Interviewer: The target is the autoproteolytic subunit of translesion error-prone DNA polymerase V from Bacteroidota.

Target sequence: MPPKMFISFIDARVSTGFPSPANDYLEKSIDLNEEFIKHPLSTFIFTTEGDSMKDAFIPPRSCLLIDRSLIPKTGDIVLAVLNGEFTVKYYEKRESSCRLVPANKKYKAVEITQEMEMQVWGVVIKIITDPKDLKYVCPC

Starting minibinder: GLTQREFIKEADKLFREMDRLEALKERAKKSGDEEAYEKVLKRAREARRRLQELAAEFRADLV

The two are predicted to dock like this:
Amino acid sequence: MPPKMFISFIDARVSTGFPSPANDYLEKSIDLNEEFIKHPLSTFIFTTEGDSMKDAFIPPRSCLLIDRSLIPKTGDIVLAVLNGEFTVKYYEKRESSCRLVPANKKYKAVEITQEMEMQVWGVVIKIITDPKDLKYVCPC
Amino acid sequence: GLTQREFIKEADKLFREMDRLEALKERAKKSGDEEAYEKVLKRAREARRRLQELAAEFRADLV
Repeated sequence: MPPKMFISFIDARVSTGFPSPANDYLEKSIDLNEEFIKHPLSTFIFTTEGDSMKDAFIPPRSCLLIDRSLIPKTGDIVLAVLNGEFTVKYYEKRESSCRLVPANKKYKAVEITQEMEMQVWGVVIKIITDPKDLKYVCPC
Repeated sequence: GLTQREFIKEADKLFREMDRLEALKERAKKSGDEEAYEKVLKRAREARRRLQELAAEFRADLV
């Protein structure tokens, strides 16, 4: 049974500028697993090694939370199996087809034809990246 | 070692099992059946362990 880990939560969205001395702050804590994972048995982590999604802030060595229970929609980032190999791309749903789109100008989008074997393995719901690896992300 | 195609084939079976267990967990939770709930958790831990063994035999190469 995995232990829960509560971490302090500070909500910086306070829009009023004047706190009252008579008000106590209520410290809130969250467990990241409970906060971010709705379907634990259908959710898993993959680590990326390629750079085809670097402009979507997924440089090499990112950890992705992938939820298999979600139905992919256009604009989602998915983990897919294409012709027997894993790939991480934007998903574009078309009326009679779909397209897997990289976030890196070095790579080309792939139109999925009937001759290809493509299976969506899940939708990426969180991207966890070491800030040091963001130097591979081009801001252009 | 285990190829990416072999990993995908075997891992797909385990993920399909875990997807079924997600549904069973929700049913047991709603019905208050603690025994069924614990059985689901035990099966899920076993499936996760097996997946970790498969992953150790394979290096995921995602792009």

Designer: All structures and changes in binding described here are computed, not measured.

Interviewer: What do the binder's Phe7 to Leu, Asp12 to Ala and Asp19 to Glu do in helix 1?

Designer: They are predicted to destabilize the complex greatly. Phe7 originally rests on target Phe86, Asp12 on target Trp121, and Asp19 bonds to target Ser42 and Arg68. The variant has no reliable placement, so no single mutation can be blamed.

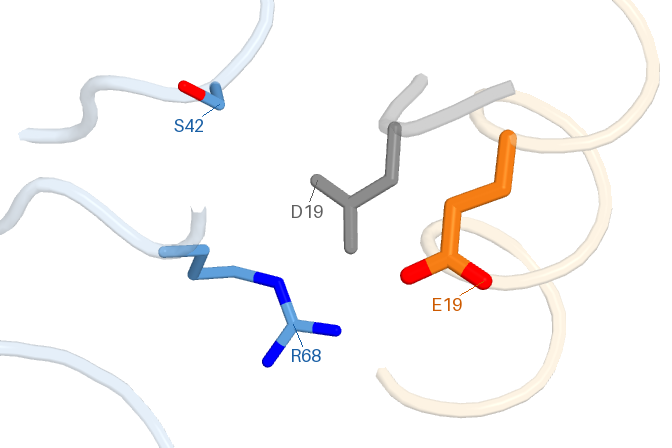
Asp19 to Glu near target Ser42 and Arg68, with the old side chain gray, the new one orange and target residues blue. The close-ups each come from a single predicted structure, whose polar contacts are dashed; the text goes by what most predictions agree on, which may be fewer bonds.

Interviewer: And Arg5 to Glu, Phe15 to Leu and Met18 to Ser, in the same helix?

Designer: Predicted affinity falls sharply. In the baseline, Arg5 hydrogen-bonds to the backbone of target Asn83, and Phe15 lies against target Phe44, Arg68 and Trp121, while Met18 only grazes the surface. The new arrangement is uncertain, but losing the aromatic ring may hurt.

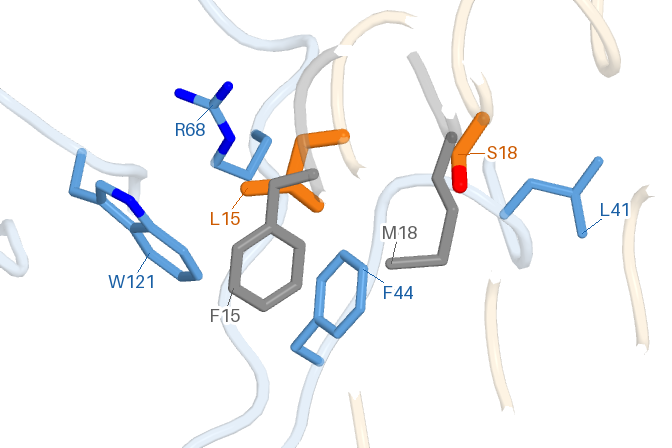
Phe15 to Leu and Met18 to Ser, with target Leu41, Phe44, Arg68 and Trp121.

Interviewer: What about Asp12 to Val and Arg16 to Gln, with Ala60 to Arg and Leu62 to Tyr in the binder's tail?

Designer: That is computed to be highly unfavorable, with no dependable docking. Of the replaced residues, only Asp12 has a firm contact, so the contacts explain little.

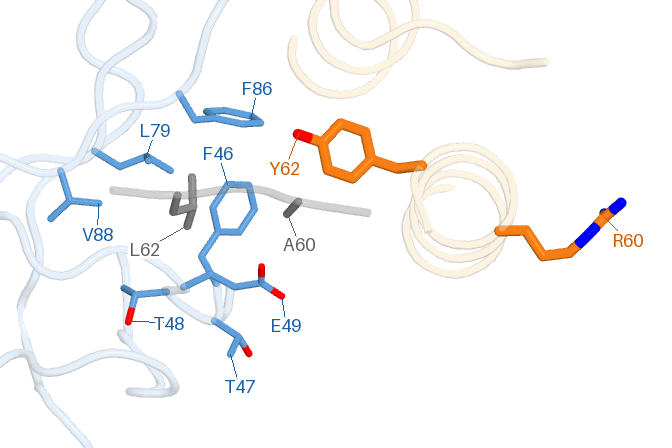
Leu62 to Tyr and Ala60 to Arg, laid onto the earlier pose near target Phe46, Glu49 and Phe86.

Interviewer: Phe7 to Tyr, Ile8 to Leu and Glu22 to Met?

Designer: These are expected to reduce affinity greatly, and the binder's position becomes unclear. Ile8 normally fits against target Val81, Phe86 and Trp121, where leucine's different branching may fit poorly. Methionine also cannot reproduce Glu22's hydrogen bonds to the backbone of target Leu41 and Ser42.

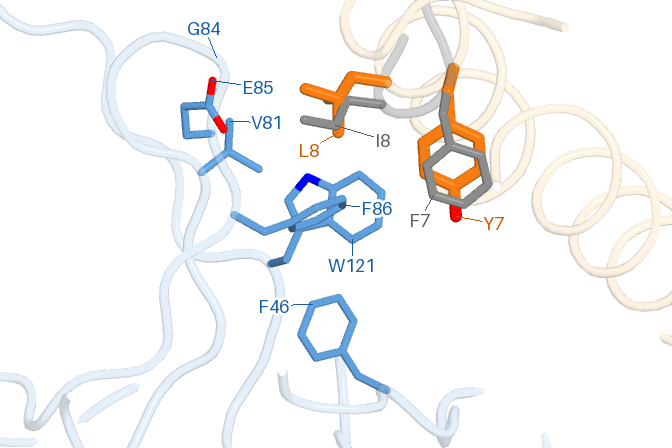
Ile8 to Leu and Phe7 to Tyr, with target Val81, Phe86 and Trp121.

Interviewer: How about Ala55 to Phe in helix 2 and Arg59 to Thr in the tail?

Designer: Predicted affinity drops steeply. Neither original residue touches the target consistently, and the variant cannot be placed with confidence, so the cause is unclear.

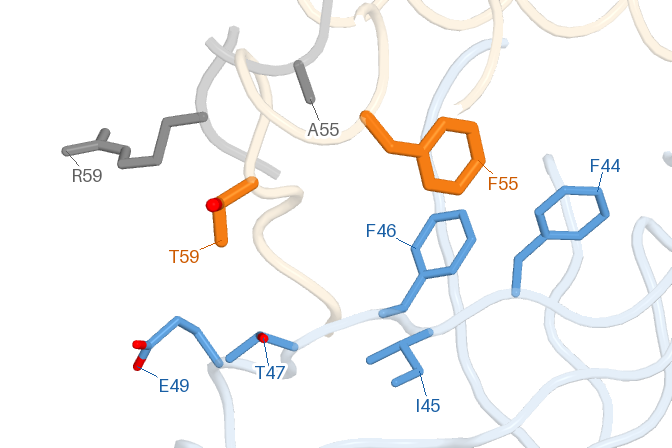
Ala55 to Phe and Arg59 to Thr, near target Phe44, Phe46, Thr47 and Glu49.

Interviewer: Arg5 to Phe, Glu22 to Asp and Ala44 to Gly?

Designer: The set is predicted to destabilize the complex severely, leaving no trustworthy pose. Phenylalanine lacks Arg5's hydrogen-bonding group, aspartate has less reach than Glu22, and glycine removes the methyl that helix 2 presents to target Leu41. Any could contribute.

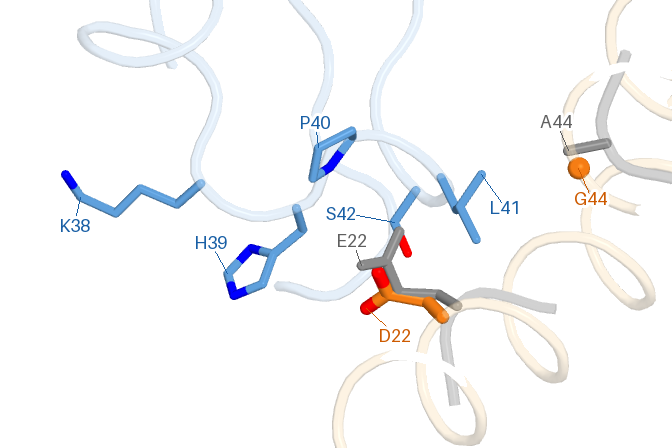
Glu22 to Asp and Ala44 to Gly, near target His39, Leu41 and Ser42.

Interviewer: What of Ala44 to Gln, Ala60 to Phe, Leu62 to Tyr and Val63 to Glu?

Designer: They are computed to be very unfavorable. Ala44 touches target Leu41, while the tail residues have no lasting partners. Without a credible new pose, the loss goes unexplained.

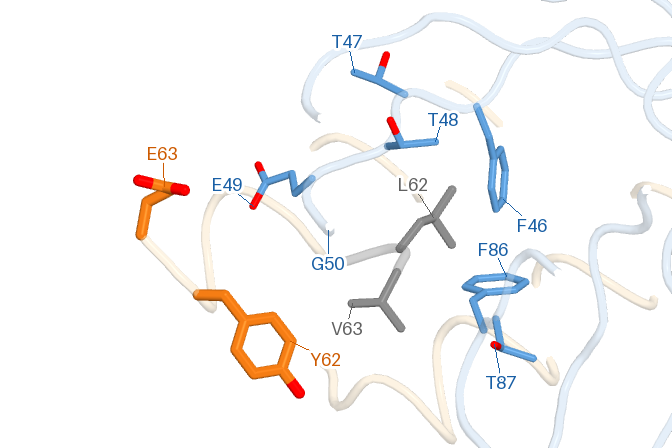
Leu62 to Tyr and Val63 to Glu, laid onto the earlier pose near target Thr47, Glu49 and Phe86.

Interviewer: Arg5 to Lys and Glu22 to Arg?

Designer: Predicted affinity falls. Lys5 lacks the bond to target Asn83, and Arg22 trades the bonds to target Leu41 and Ser42 for contact with Ser69. Binder Asp19 also lets go of target Ser42. The starting design remains the baseline.

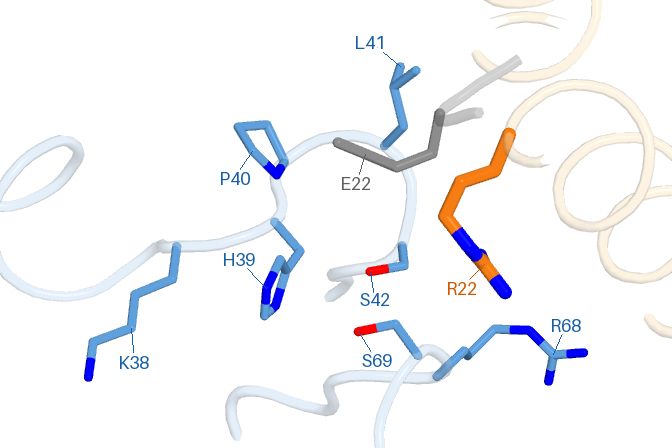
Glu22 to Arg, with target Leu41, Ser42, Arg68 and Ser69.

Interviewer: Asp12 to Arg, with Phe58 to Tyr and Ala60 to Ile in the tail?

Designer: This variant is expected to enhance affinity, and all its mutations carry forward. The binder shifts, and its previously unattached tail engages. Tyr58 meets target Phe86, while Ile60 nestles against target Phe46, Leu79 and Phe86 and pairs its backbone with Thr47 and Glu49, much as a strand would. Arg12 leaves target Trp121 to hydrogen-bond with Gln119. These gains plausibly outweigh the bonds lost at binder Asp19 and Glu22.

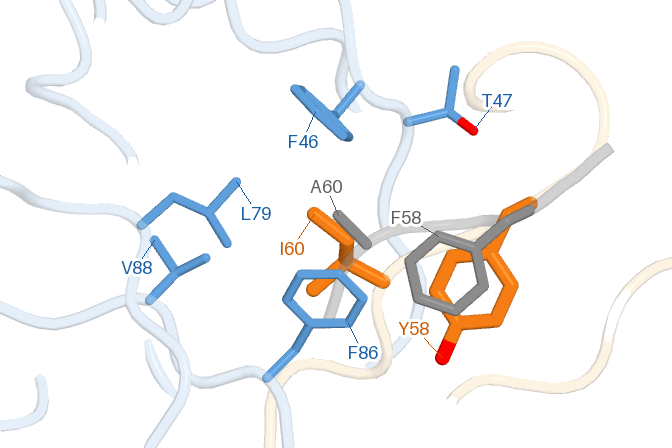
Ala60 to Ile and Phe58 to Tyr near target Phe46, Leu79 and Phe86, with the old binder laid onto the new pose.

Interviewer: From there, Phe7 to Asn and Phe15 to Ile?

Designer: Predicted affinity plunges. Polar Asn7 abandons the aromatic patch of target Phe46, Phe86 and Trp121. Ile15 keeps target Arg68 and Trp121 but misses Phe44. The reduced hydrophobic cover is a likely cause.

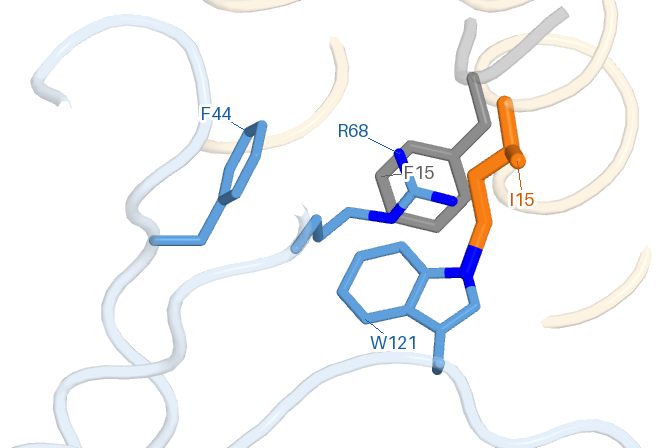
Phe15 to Ile, with target Phe44, Arg68 and Trp121.

Interviewer: Arg59 to Thr and Leu62 to Asn?

Designer: The pair is predicted to stabilize the complex and joins the baseline. Thr59 exchanges a salt bridge with target Glu49 for a hydrogen bond to Thr47. Asn62 gives up some of leucine's packing and backbone pairing but hydrogen-bonds to target Ser52, Lys89 and the Val88 backbone, suggesting this site suits a small polar group. Thr59 appeared in an earlier losing variant, so context seems to matter.

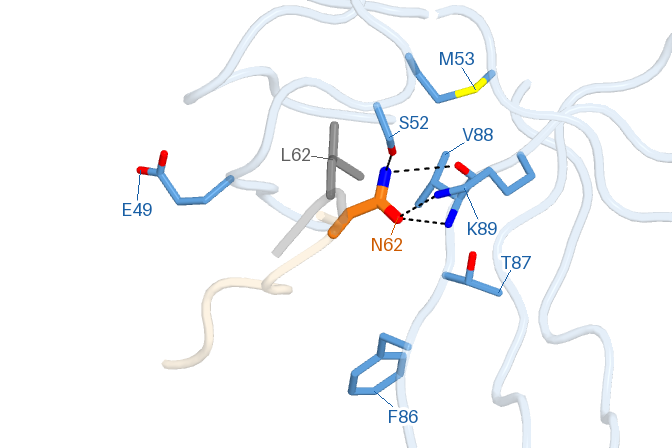
Leu62 to Asn, with target Glu49, Ser52, Val88 and Lys89.

Interviewer: Gln4 to His, Phe7 to Val and Met18 to Gly, in helix 1?

Designer: They are expected to reduce affinity substantially. His4 keeps a bond to target Glu85 but loses Gly84 and Phe86. Val7 reaches only Phe86 of the target's aromatic patch. Gly18 drops methionine's contact with target Phe44 and may loosen the helix.

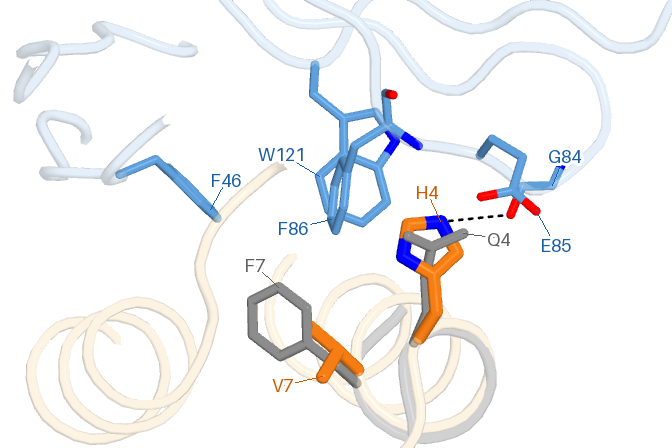
Gln4 to His and Phe7 to Val, with target Phe46, Glu85, Phe86 and Trp121.

Interviewer: Asp19 to Glu and Ala44 to Met?

Designer: The result is computed to be strongly unfavorable. Met44 gains firmer contact with target Leu41, but Glu19 loses the salt bridge to target Arg68. The charge is the same, so side-chain length may matter.

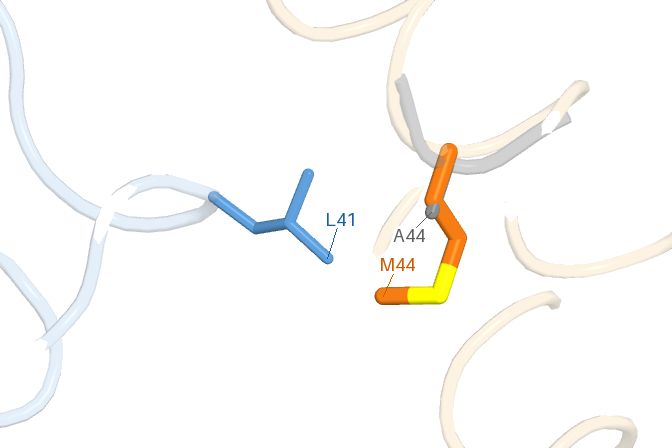
Ala44 to Met, beside target Leu41.

Interviewer: Phe7 to Val, Arg48 to His in helix 2, and Val63 to Asn at the tail's tip?

Designer: Predicted affinity rises, making this the baseline. His48 preserves arginine's hydrogen bonds to the backbone of target Pro40 and Thr43, though not its contact with Phe44. Asn63 bonds to target Tyr107, which valine only brushed. Val7 loses target Trp121 but holds Phe46 and Phe86, so a ring there appears dispensable.

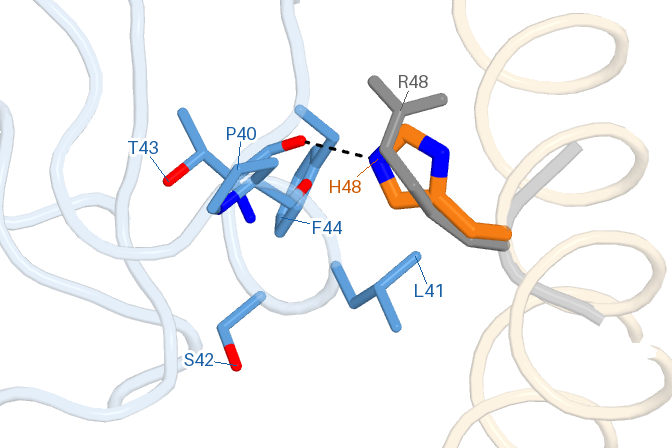
Arg48 to His, with target Pro40, Leu41, Thr43 and Phe44.

Interviewer: Val7 to Ile, Ile8 to Ala and Ala55 to Val?

Designer: These are predicted to destabilize the complex considerably. Ile7 loses target Phe46, while Val55 touches it as alanine does. Ala8 keeps isoleucine's partners, target Val81, Phe86 and Trp121, but presumably fills that space less well.

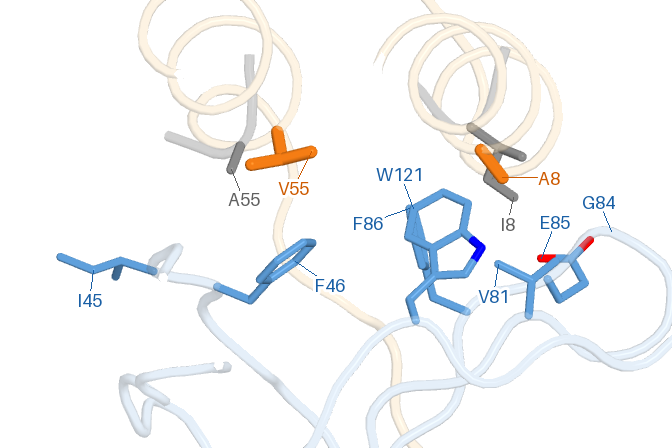
Ile8 to Ala and Ala55 to Val, with target Phe46, Val81, Phe86 and Trp121.

Interviewer: Ile8 to Thr, Gln52 to Met in helix 2, and Ile60 to Leu?

Designer: Predicted affinity falls a long way, and no convincing pose emerges. Threonine brings a hydroxyl to a greasy site, methionine cannot make Gln52's hydrogen bond to the backbone of target Ile45, and leucine is less suited than isoleucine to strand-like pairing. Their effects cannot be separated.

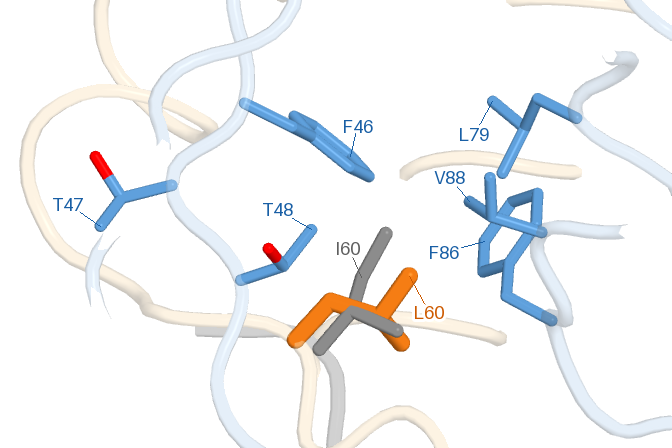
Ile60 to Leu, near target Phe46, Thr47, Leu79 and Phe86.

Interviewer: Phe15 to Val, Leu51 to Tyr, Tyr58 to Arg and Ile60 to Ala?

Designer: A large reduction in affinity is expected, with the docking unresolved. In the baseline, Phe15 and helix 2's Leu51 cover target Phe44, while Tyr58 and Ile60 cover target Phe86. Smaller or more polar replacements probably disrupt both patches.

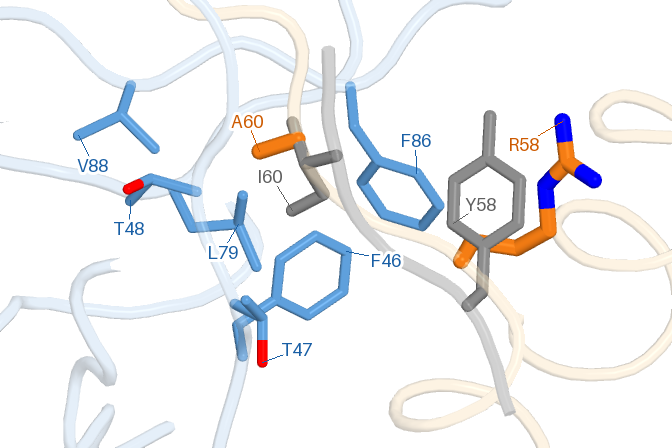
Ile60 to Ala and Tyr58 to Arg, near target Phe46, Leu79 and Phe86.

Interviewer: Ala11 to Gly, Glu22 to Met, Ala23 to Gly and Ala55 to Phe?

Designer: This is computed to be favorable and is kept. Ala55 touches only target Phe46, whereas Phe55 spans Phe44, Phe46 and Trp121. Gly11 eases away from target Trp121, perhaps making room. Met22 reaches target Leu41, where glutamate had lost its hold, and position 23 stays out of contact. Phe55 and Met22 each featured in losing variants of the starting design, so they may need the shifted pose or these companions.

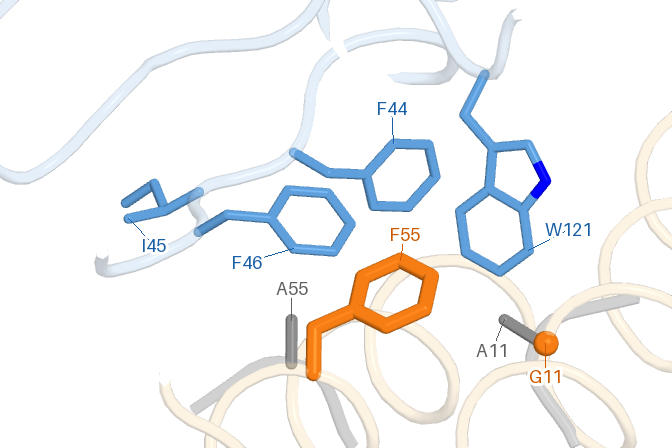
Ala55 to Phe and Ala11 to Gly, with target Phe44, Phe46 and Trp121.

Interviewer: Which design is best overall?

Designer: That last variant, with a confidently modelled interface and predicted affinity far above the starting design's.

Final minibinder: GLTQREVIKEGRKLFREMDRLMGLKERAKKSGDEEAYEKVLKRAREAHRRLQELFAEYTIDNN

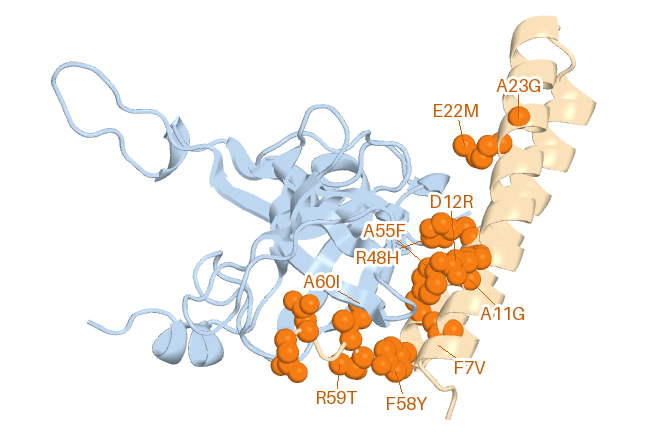
The whole final complex, with the target pale blue, the binder pale orange and side chains that differ from the start as orange spheres.

Interviewer: So what does this target want?

Designer: The predictions favor hydrophobic cover over target Phe44, Phe46, Phe86 and Trp121, from aromatic binder residues at 15, 55 and 58, isoleucine at 8 and 60, and leucine at 51. They also favor a tail paired with the backbone of target Thr47 and Glu49, with small polar side chains at 59, 62 and 63. Binder Gln4, Arg12, His48 and Gln52 add hydrogen bonds, and Asp19 pairs with target Arg68.

They disfavor shrinking Phe15, replacing Ile8 or Ile60, lengthening Asp19 and putting tyrosine at 62. Every variant combines mutations, though, so these preferences are inferences that may depend on the surrounding design.